# Mutating an antibody Fv against a PhiH1 repressor homolog

The binder covers a surface rich in acidic residues, running from the target's N-terminus across parts of several helices to its C-terminal tail. The target is a Halobacterium salinarum homolog of the phage PhiH1 repressor protein, possibly a single domain of it. All structures and binding effects here are computed, not measured.

Target sequence: MFPIDYHILEFYEDHDIQASPKIVAANIDYDRQYTGRRLKALAEAGLFKREGDGIYSLSDLGRGFLSGEVDPNELEE

Starting Fv: VH: EVQLVESGGGLVQPGGSLRLSCAASGYTSEYSSIHWVRQAPGKGLEWVARVKLSDGETSYNQKFKGRFTLSVDNSKNTAYLQMNSLRAEDTAVYYCARGDLRWWGQGTLVTVSS VL: DIQMTQSPSSLSASVGDRVTITCRSSQSIYIANLFDALHWYQQKPGKAPKLLIYTADRLQSGVPSRFSGSGSGTDFTLTISSLQPEDFATYFCSQAKSFPLTFGQGTKVEIK

This is the structural model for those sequences.
């Protein structure tokens, strides 16, 4: 996990939205391409859902991870 | 605020049984878990078992070889640790903890002695 | 099972000192290609453990910023930048990568 990953997670939790990497990057003040790569990696780990057309939303697993409710080994499955 | 309250500890004879309760305040997600962790007097921490609140899926430390059974009552947001065939070495403070062991209760003392 | 080994087992330090505690896992606890499943706890006599640091380097809410965590893979460090009288306690690391979850043996910090 890189510092940007927590900024991404917190942004979606705080705003409860669906958003593209472009929108997220502008709001957390990070590079758009880097934000997109991290969103892809976080989604591959199950923390985000892909809504189509480059739009992501926070999954229930992602909310649980951020809140500390998830056993970390849930992410291996 | 997350709060966990253990109960059911006490004095029991070897070979006896005891049921511990862990009441969790307010919060349930699909991925929420309750863990039991014990600490013998003057010793370190030892993980006992975990249960997911949503579906009752359990994982156990094999050290206890089925003597301990963990269950959940979602209507009360409560997990139960049934301890059977208790031995002197099971004497410990038993803590429940939630999620990835982020929040802990204050513990309940189990003493196994004649 | 993943074994967790802490060092030192105990230490004495003065208020204001920088304190460093290490934790080593018997195998990598890096999970999901994202983070190390390592947590640090403080326990005072007669009290339950309290989470200080999660995922190796993240400070839990309400924990003073003098506490920090670092490390990756198998080698991890808890640092207290300026020891305070209320930091007298035993400190534990844990791994949460695989069951059974396991803890270090603890490090007792005493104030001189």
């Amino acid at each position: 996990m890189f510092p940007i990953d927590y900024h991404i997670l917190e942004f979606y939790e705080d705003h409860d939205i669906q958003a593209s990497p472009k929108i997220v990057a502008a709001n957390i003040d990070y590079d758009r391409q880097y934000t997109g790569r991290r969103l892809k990696a976080l989604a591959e780990a199950g923390l985000f859902k892909r809504e189509g057309d480059g739009i992501y939303s926070l999954s229930d697993l992602g909310r649980g991870f951020l809140s500390g409710e998830v056993d970390p080994n849930e992410l291996e499955e | 605020e997350v709060q966990l309250v253990e109960s059911g500890g006490g004095l029991v004879q070897p070979g006896g049984s005891l049921r511990l309760s862990c009441a969790a305040s307010g919060y349930t997600s699909e991925y929420s878990s309750i863990h039991w962790v014990r600490q013998a007097p003057g010793k370190g921490l030892e993980w006992v078992a975990r249960v997911k609140l949503s579906d009752g899926e359990t994982s156990y430390n094999q050290k206890f070889k089925g003597r301990f059974t963990l269950s959940v009552d979602n209507s009360k947001n409560t997990a139960y640790l049934q301890m059977n065939s208790l031995r002197a070495e099971d004497t410990a403070v038993y803590y429940c903890a939630r999620g990835d062991l982020r929040w802990w209760g204050q513990g309940t003392l189990v003493t196994v002695s004649s | 099972d993943i074994q967790m080994t802490q060092s030192p087992s105990s230490l004495s330090a003065s208020v204001g000192d920088r304190v460093t505690i290490t934790c080593r896992s018997s195998q990598s606890i890096y999970i999901a290609n994202l983070f190390d499943a390592l947590h640090w706890y403080q326990q005072k006599p007669g009290k339950a453990p309290k989470l200080l640091i999660y995922t190796a380097d993240r400070l839990q809410s309400g924990v003073p910023s003098r506490f920090s965590g670092s490390g990756s893979g198998t080698d991890f460090t808890l640092t207290i930048s300026s020891l305070q009288p209320e930091d007298f306690a035993t400190y534990f690391c844990s791994q949460a990568k695989s069951f059974p979850l396991t803890f270090g043996q603890g490090t007792k910090v005493e104030i001189k």

Numbering is sequential along each chain. Binder residues are labelled heavy or light, and unlabelled residues belong to the target. Each variant is built on, and compared with, the incumbent, the best design so far.

## Variant 1

Heavy K52H replaces a CDR-H2 lysine that forms a salt bridge with Glu74. The modelled interaction becomes much weaker, with no reliable pose. Histidine, shorter and mostly neutral, probably cannot sustain that charge pair.

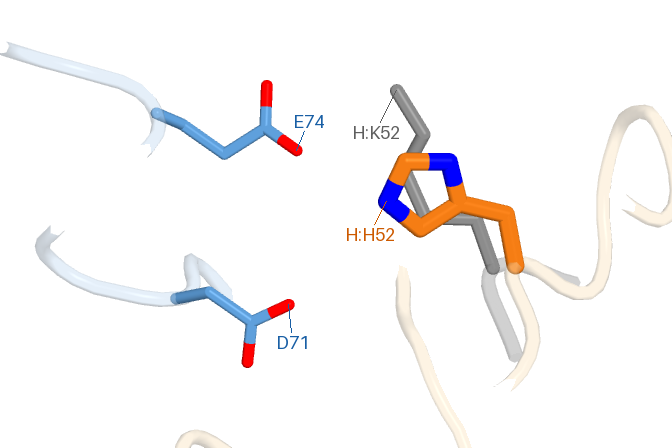
Heavy K52H, overlaid on the earlier pose near Asp71 and Glu74, with the old side chain gray, the new one orange and target residues blue. These views use one predicted model apiece and draw its polar contacts as dashes; the text goes by what most predictions agree on, which may be fewer bonds.

## Variant 2

Heavy R98H, D100T and W103Q all lie in CDR-H3. The arginine pairs with Glu69, the aspartate contacts Gly68 and Pro72, and the tryptophan rests on Gly68. The modelled interaction weakens, and the binding geometry is uncertain. Losing the Glu69 salt bridge is one plausible cause.

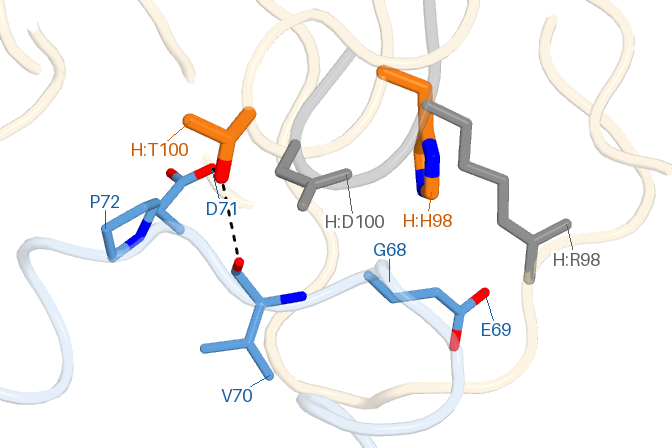
Heavy D100T and R98H beside the stretch from Gly68 to Pro72.

## Variant 3

Light A96R lengthens a CDR-L3 residue that lies against Pro72. The modelled interaction is essentially unchanged, and the incumbent stays. The arginine keeps that contact and adds a salt bridge to Asp71, whose benefit may be offset by the cost of burying charge.

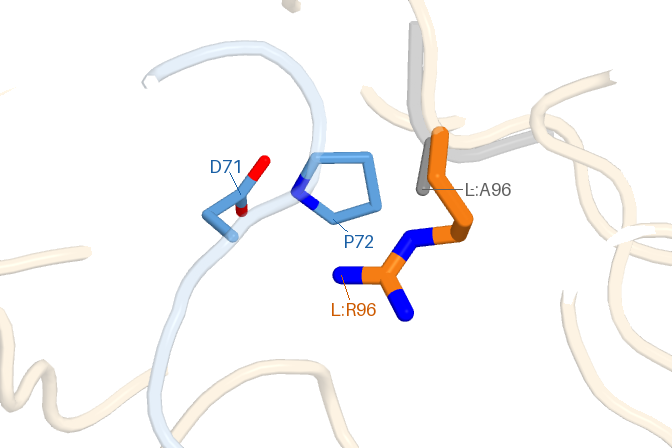
Light A96R with Asp71 and Pro72.

## Variant 4

Heavy Y31W and H35I in CDR-H1 accompany heavy W103E. The tyrosine packs against Asp60, Leu61 and Val70, the histidine hydrogen-bonds to Asp71, and the tryptophan contacts Gly68. A much weaker modelled interaction follows, without a dependable pose. The added negative charge may suit this acidic surface poorly, though any of the mutations could be responsible.

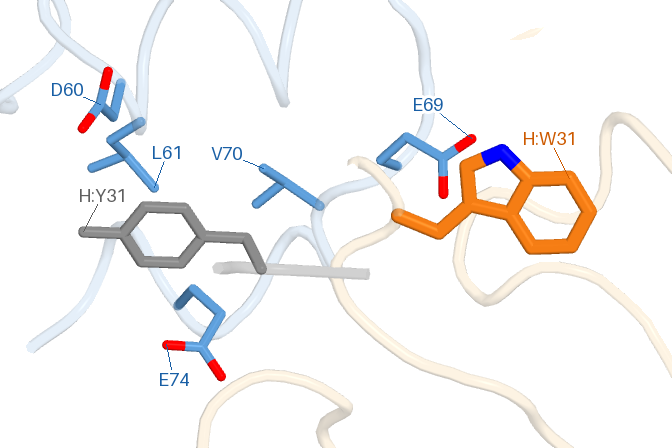
Heavy Y31W, overlaid on the earlier pose near Asp60, Leu61 and Val70.

## Variant 5

Heavy G99K alters a CDR-H3 glycine that grazes Gly68, Glu69 and Asp71. In CDR-L1, light Y30R replaces a residue without lasting target contact, and light A32V one that touches Leu75. The modelled interaction gets weaker, and no pose is convincing. Added bulk may outweigh the complementary charge.

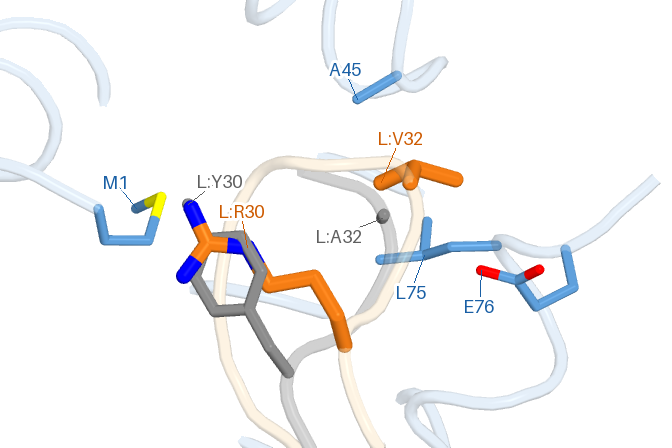
Light A32V and Y30R with Met1, Ala45, Leu75 and Glu76.

## Variant 6

Heavy S33K (CDR-H1) and light T55Q (CDR-L2) replace hydrogen-bond partners of Asp71 and Tyr6, respectively. Light L34Y (CDR-L1) changes a leucine nestled against Met1, Leu42 and Ala45. The modelled interaction weakens sharply, leaving the placement unresolved. Each new side chain is larger, so crowding is possible.

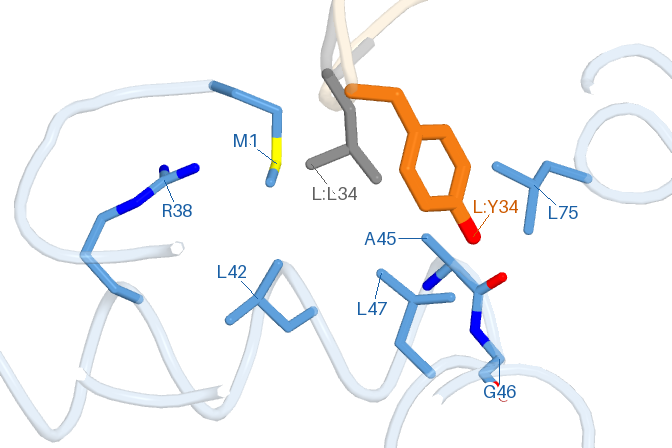
Light L34Y, overlaid on the earlier pose near Met1, Leu42 and Ala45.

## Variant 7

Light F35V shrinks a CDR-L1 residue that packs against Met1, Phe65, Pro72 and Leu75. The modelled interaction gets stronger, and this variant becomes the incumbent. Valine retains only Met1 and Phe65, while heavy Ser33 and Arg50 lose their bonds to Asp71. Heavy Glu57 no longer sits close to the like-charged Glu74. The smaller residue may let the Fv settle differently, but the contacts do not clearly explain the gain.

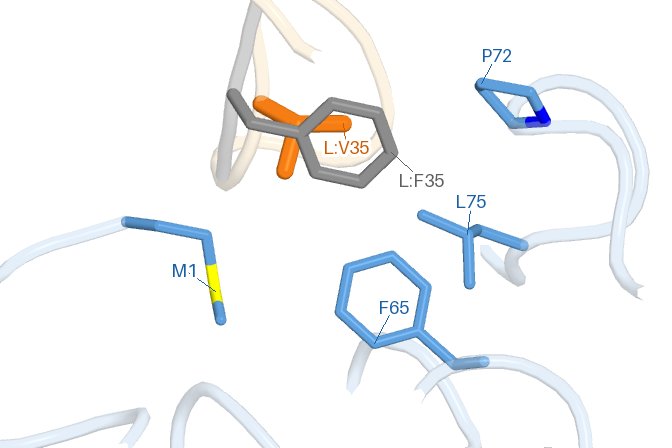
Light F35V with Met1, Phe65, Pro72 and Leu75.

## Variant 8

Heavy R50K changes a CDR-H2 arginine that now just brushes Glu74. In CDR-L3, light F99Y alters a ring grazing Asp71 and Asn73, and light L101Y a residue with no persistent contact. Together they weaken the modelled interaction. Light Tyr99 hydrogen-bonds to Asn73, but heavy Lys50 and light Tyr101 hardly engage. Light Ala96 loses its packing on Pro72, which may offset the polar gain.

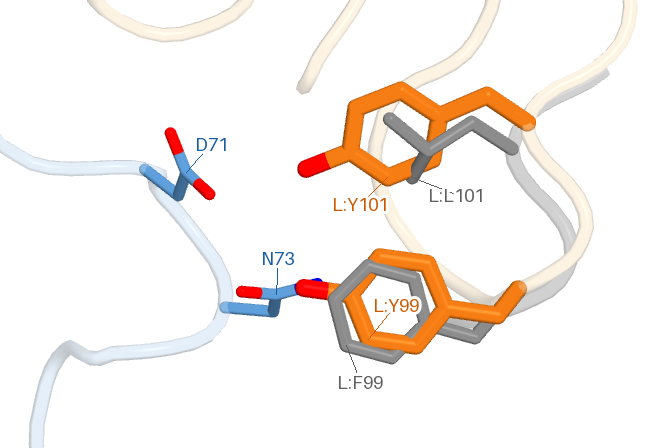
Light F99Y and L101Y with Asp71 and Asn73.

## Variant 9

Heavy D100M replaces an aspartate lying against Pro72 and the like-charged Asp71. Light L34I alters the leucine on Met1 and Leu42, and light K97F a CDR-L3 lysine skimming Asn73. The modelled interaction is weaker. The methionine contacts Gly68 and Pro72, the isoleucine adds Ala41 and Ala45, and the phenylalanine remains peripheral. These contacts do not account for the loss.

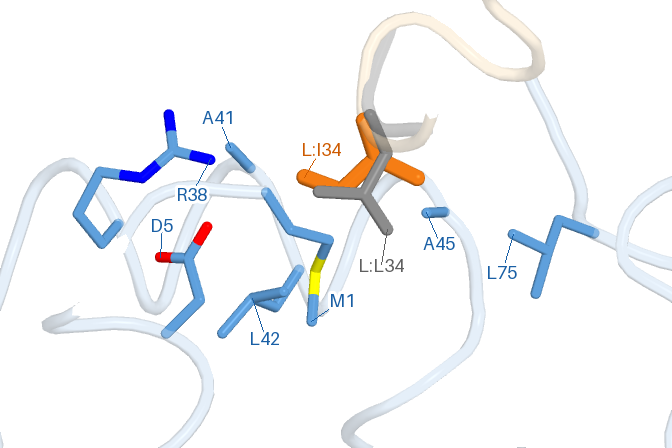
Light L34I with Met1, Ala41, Leu42 and Ala45.

## Variant 10

Heavy H35F and R50L change residues in faint contact with Asp71 and Glu74, respectively, while heavy R102Y replaces a CDR-H3 arginine resting on Gly68. The result is a far weaker modelled interaction and no trustworthy pose. Removing both arginines plausibly reduces attraction to the acidic surface.

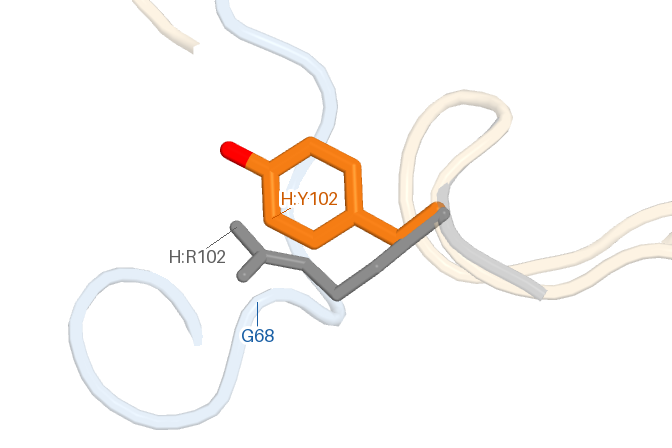
Heavy R102Y, overlaid on the earlier pose near Gly68.

## Variant 11

Heavy R50K now appears alone, replacing the arginine at the edge of Glu74. The modelled interaction gets much weaker, with no well-defined pose. Charge is conserved, so arginine's reach or shape may matter in this background, although its slight contact explains little.

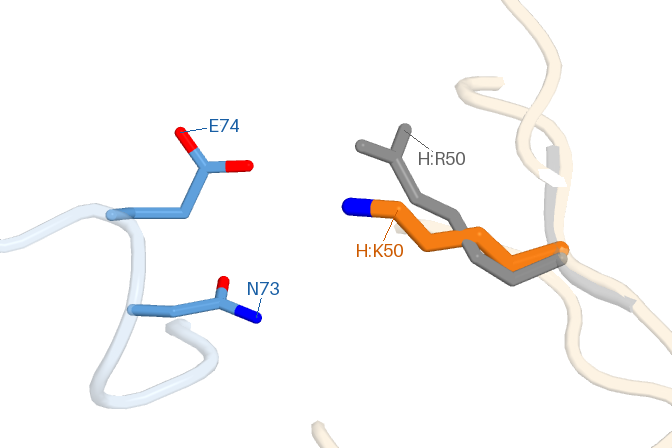
Heavy R50K, overlaid on the earlier pose near Asn73 and Glu74.

## Variant 12

Heavy R102N replaces the arginine on Gly68. In CDR-L1, light Y30I changes a residue without steady contact, and light I31V trims one lying against Pro72 and Asn73. The modelled interaction is considerably weaker, and the pose is uncertain. Lost positive charge is again a candidate cause.

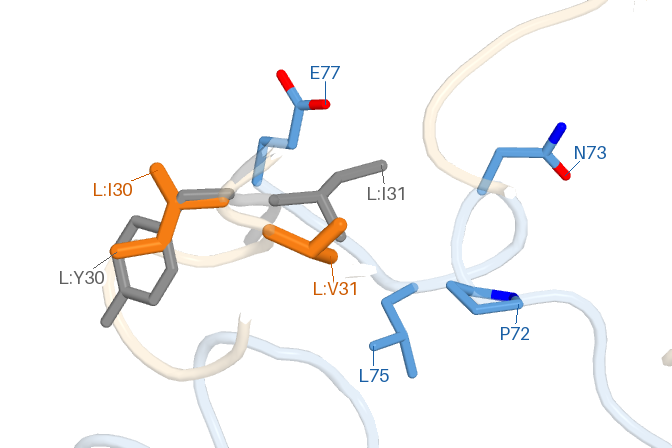
Light I31V and Y30I, overlaid on the earlier pose near Pro72, Asn73, Leu75 and Glu77.

## Variant 13

Light I31V, A96L and F99Y are combined. The isoleucine contacts Pro72 and Asn73, the alanine contacts Pro72, and the phenylalanine grazes Asp71 and Asn73. The modelled interaction strengthens, and all three mutations carry forward. Light Val31 and Leu96 both pack against Pro72, while light Tyr99 and the heavy Asp100 backbone hydrogen-bond to Asp71. Heavy Arg102 leaves Gly68. Nonpolar cover for the proline and a donor for the carboxylate may both help, but their effects are not separated.

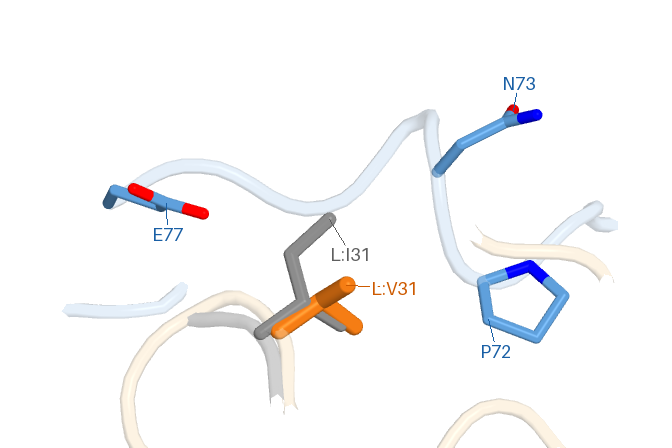
Light I31V with Pro72, Asn73 and Glu77.

## Variant 14

Light V31W enlarges the valine on Pro72. Light Y54M changes a framework residue lacking stable contact, and light L101M one that brushes Asn73. This combination makes the modelled interaction weaker. The tryptophan hydrogen-bonds to the Pro72 backbone and reaches Asn73 and Glu77, while light Met54 meets Phe65 and light Met101 meets Asp71. Heavy Asp100 loses its backbone bond to Asp71, perhaps reflecting a shift that offsets the new contacts.

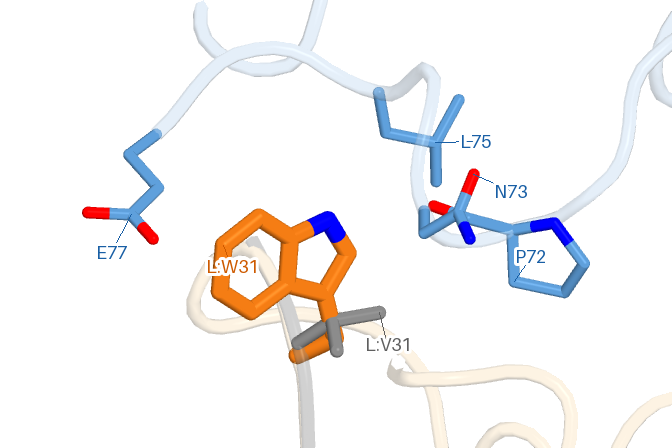
Light V31W with Pro72, Asn73, Leu75 and Glu77.

## Variant 15

Heavy R50K replaces an arginine that now forms a salt bridge with Glu74. Heavy L101P alters a CDR-H3 residue without steady contact, and light L101Y the leucine brushing Asn73. The modelled interaction gets stronger, giving a new incumbent.

Heavy Lys50 pairs with Asp71 and Glu74. Light Tyr101 hydrogen-bonds to Asp71, which light Tyr99 releases, and packs against Asn73. Heavy Ser29 and Ser32 gain packing on Glu69, while light Thr55 loses its bond to Tyr6. The proline makes no lasting contact but may stiffen its loop. Since heavy R50K also occurs in the weaker variants 8 and 11, its value seems to depend on its surroundings.

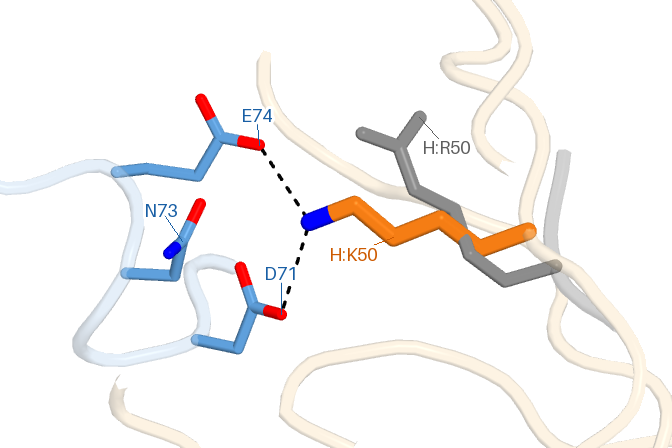
Heavy R50K with Asp71, Asn73 and Glu74.

## Variant 16

Heavy R102M replaces the arginine, which again rests on Gly68. The modelled interaction becomes far weaker. Methionine only skims Ser67 and Gly68, although light Leu96 gains contact with Asp71. Every replacement tried here removes the positive charge and accompanies a large loss, suggesting that the charge matters even without a salt bridge.

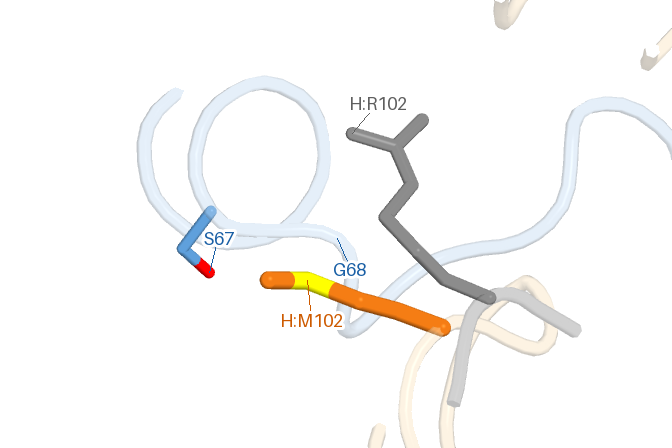
Heavy R102M with Ser67 and Gly68.

## The final design

Variant 15 is the best overall, carrying heavy R50K and L101P with light I31V, F35V, A96L, F99Y and L101Y. Its modelled interaction is much stronger than that of the starting Fv, and confidence in its predicted interface is moderate.

Final Fv: VH: EVQLVESGGGLVQPGGSLRLSCAASGYTSEYSSIHWVRQAPGKGLEWVAKVKLSDGETSYNQKFKGRFTLSVDNSKNTAYLQMNSLRAEDTAVYYCARGDPRWWGQGTLVTVSS VL: DIQMTQSPSSLSASVGDRVTITCRSSQSIYVANLVDALHWYQQKPGKAPKLLIYTADRLQSGVPSRFSGSGSGTDFTLTISSLQPEDFATYFCSQLKSYPYTFGQGTKVEIK

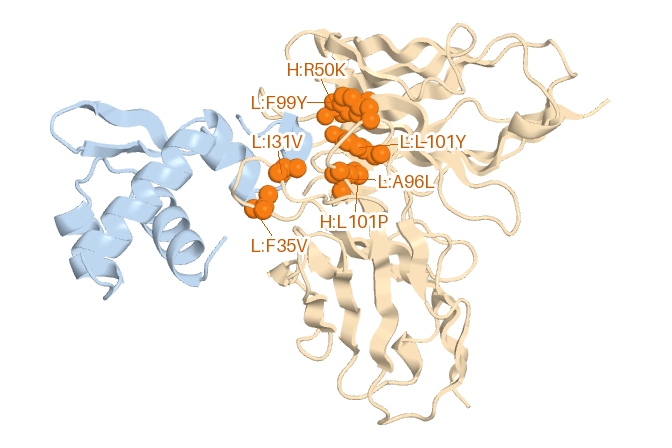
The final complex, with the target pale blue, the binder pale orange and side chains that differ from the start as orange spheres.

## What the target wants

The predictions favor positive charge and hydrogen-bond donors along the stretch from Gly68 to Glu74. Heavy Arg98 pairs with Glu69, heavy Lys50 with Asp71 and Glu74, and heavy Lys52 with Glu74, while heavy Arg102 lies over Gly68. Tyrosines at light 99 and 101 offer hydroxyls to Asn73 and Asp71. Single mutations support keeping heavy Lys52 and Arg102 most directly.

Nonpolar patches appear to suit aliphatic side chains: light Val31 and Leu96 on Pro72, and light Leu34 and Val35 around Met1. At the margins, heavy Tyr31 covers Leu61 and Val70, and light Arg58 pairs with Glu10.

The predictions argue against removing basic residues near the acidic stretch, and for valine over phenylalanine at light 35. Tryptophan at light 31 and tyrosine at light 34 also appear unpromising, though neither is tested alone. An extra salt bridge or broader packing does not by itself ensure stronger predicted binding, and even an arginine-to-lysine swap needs judging in context.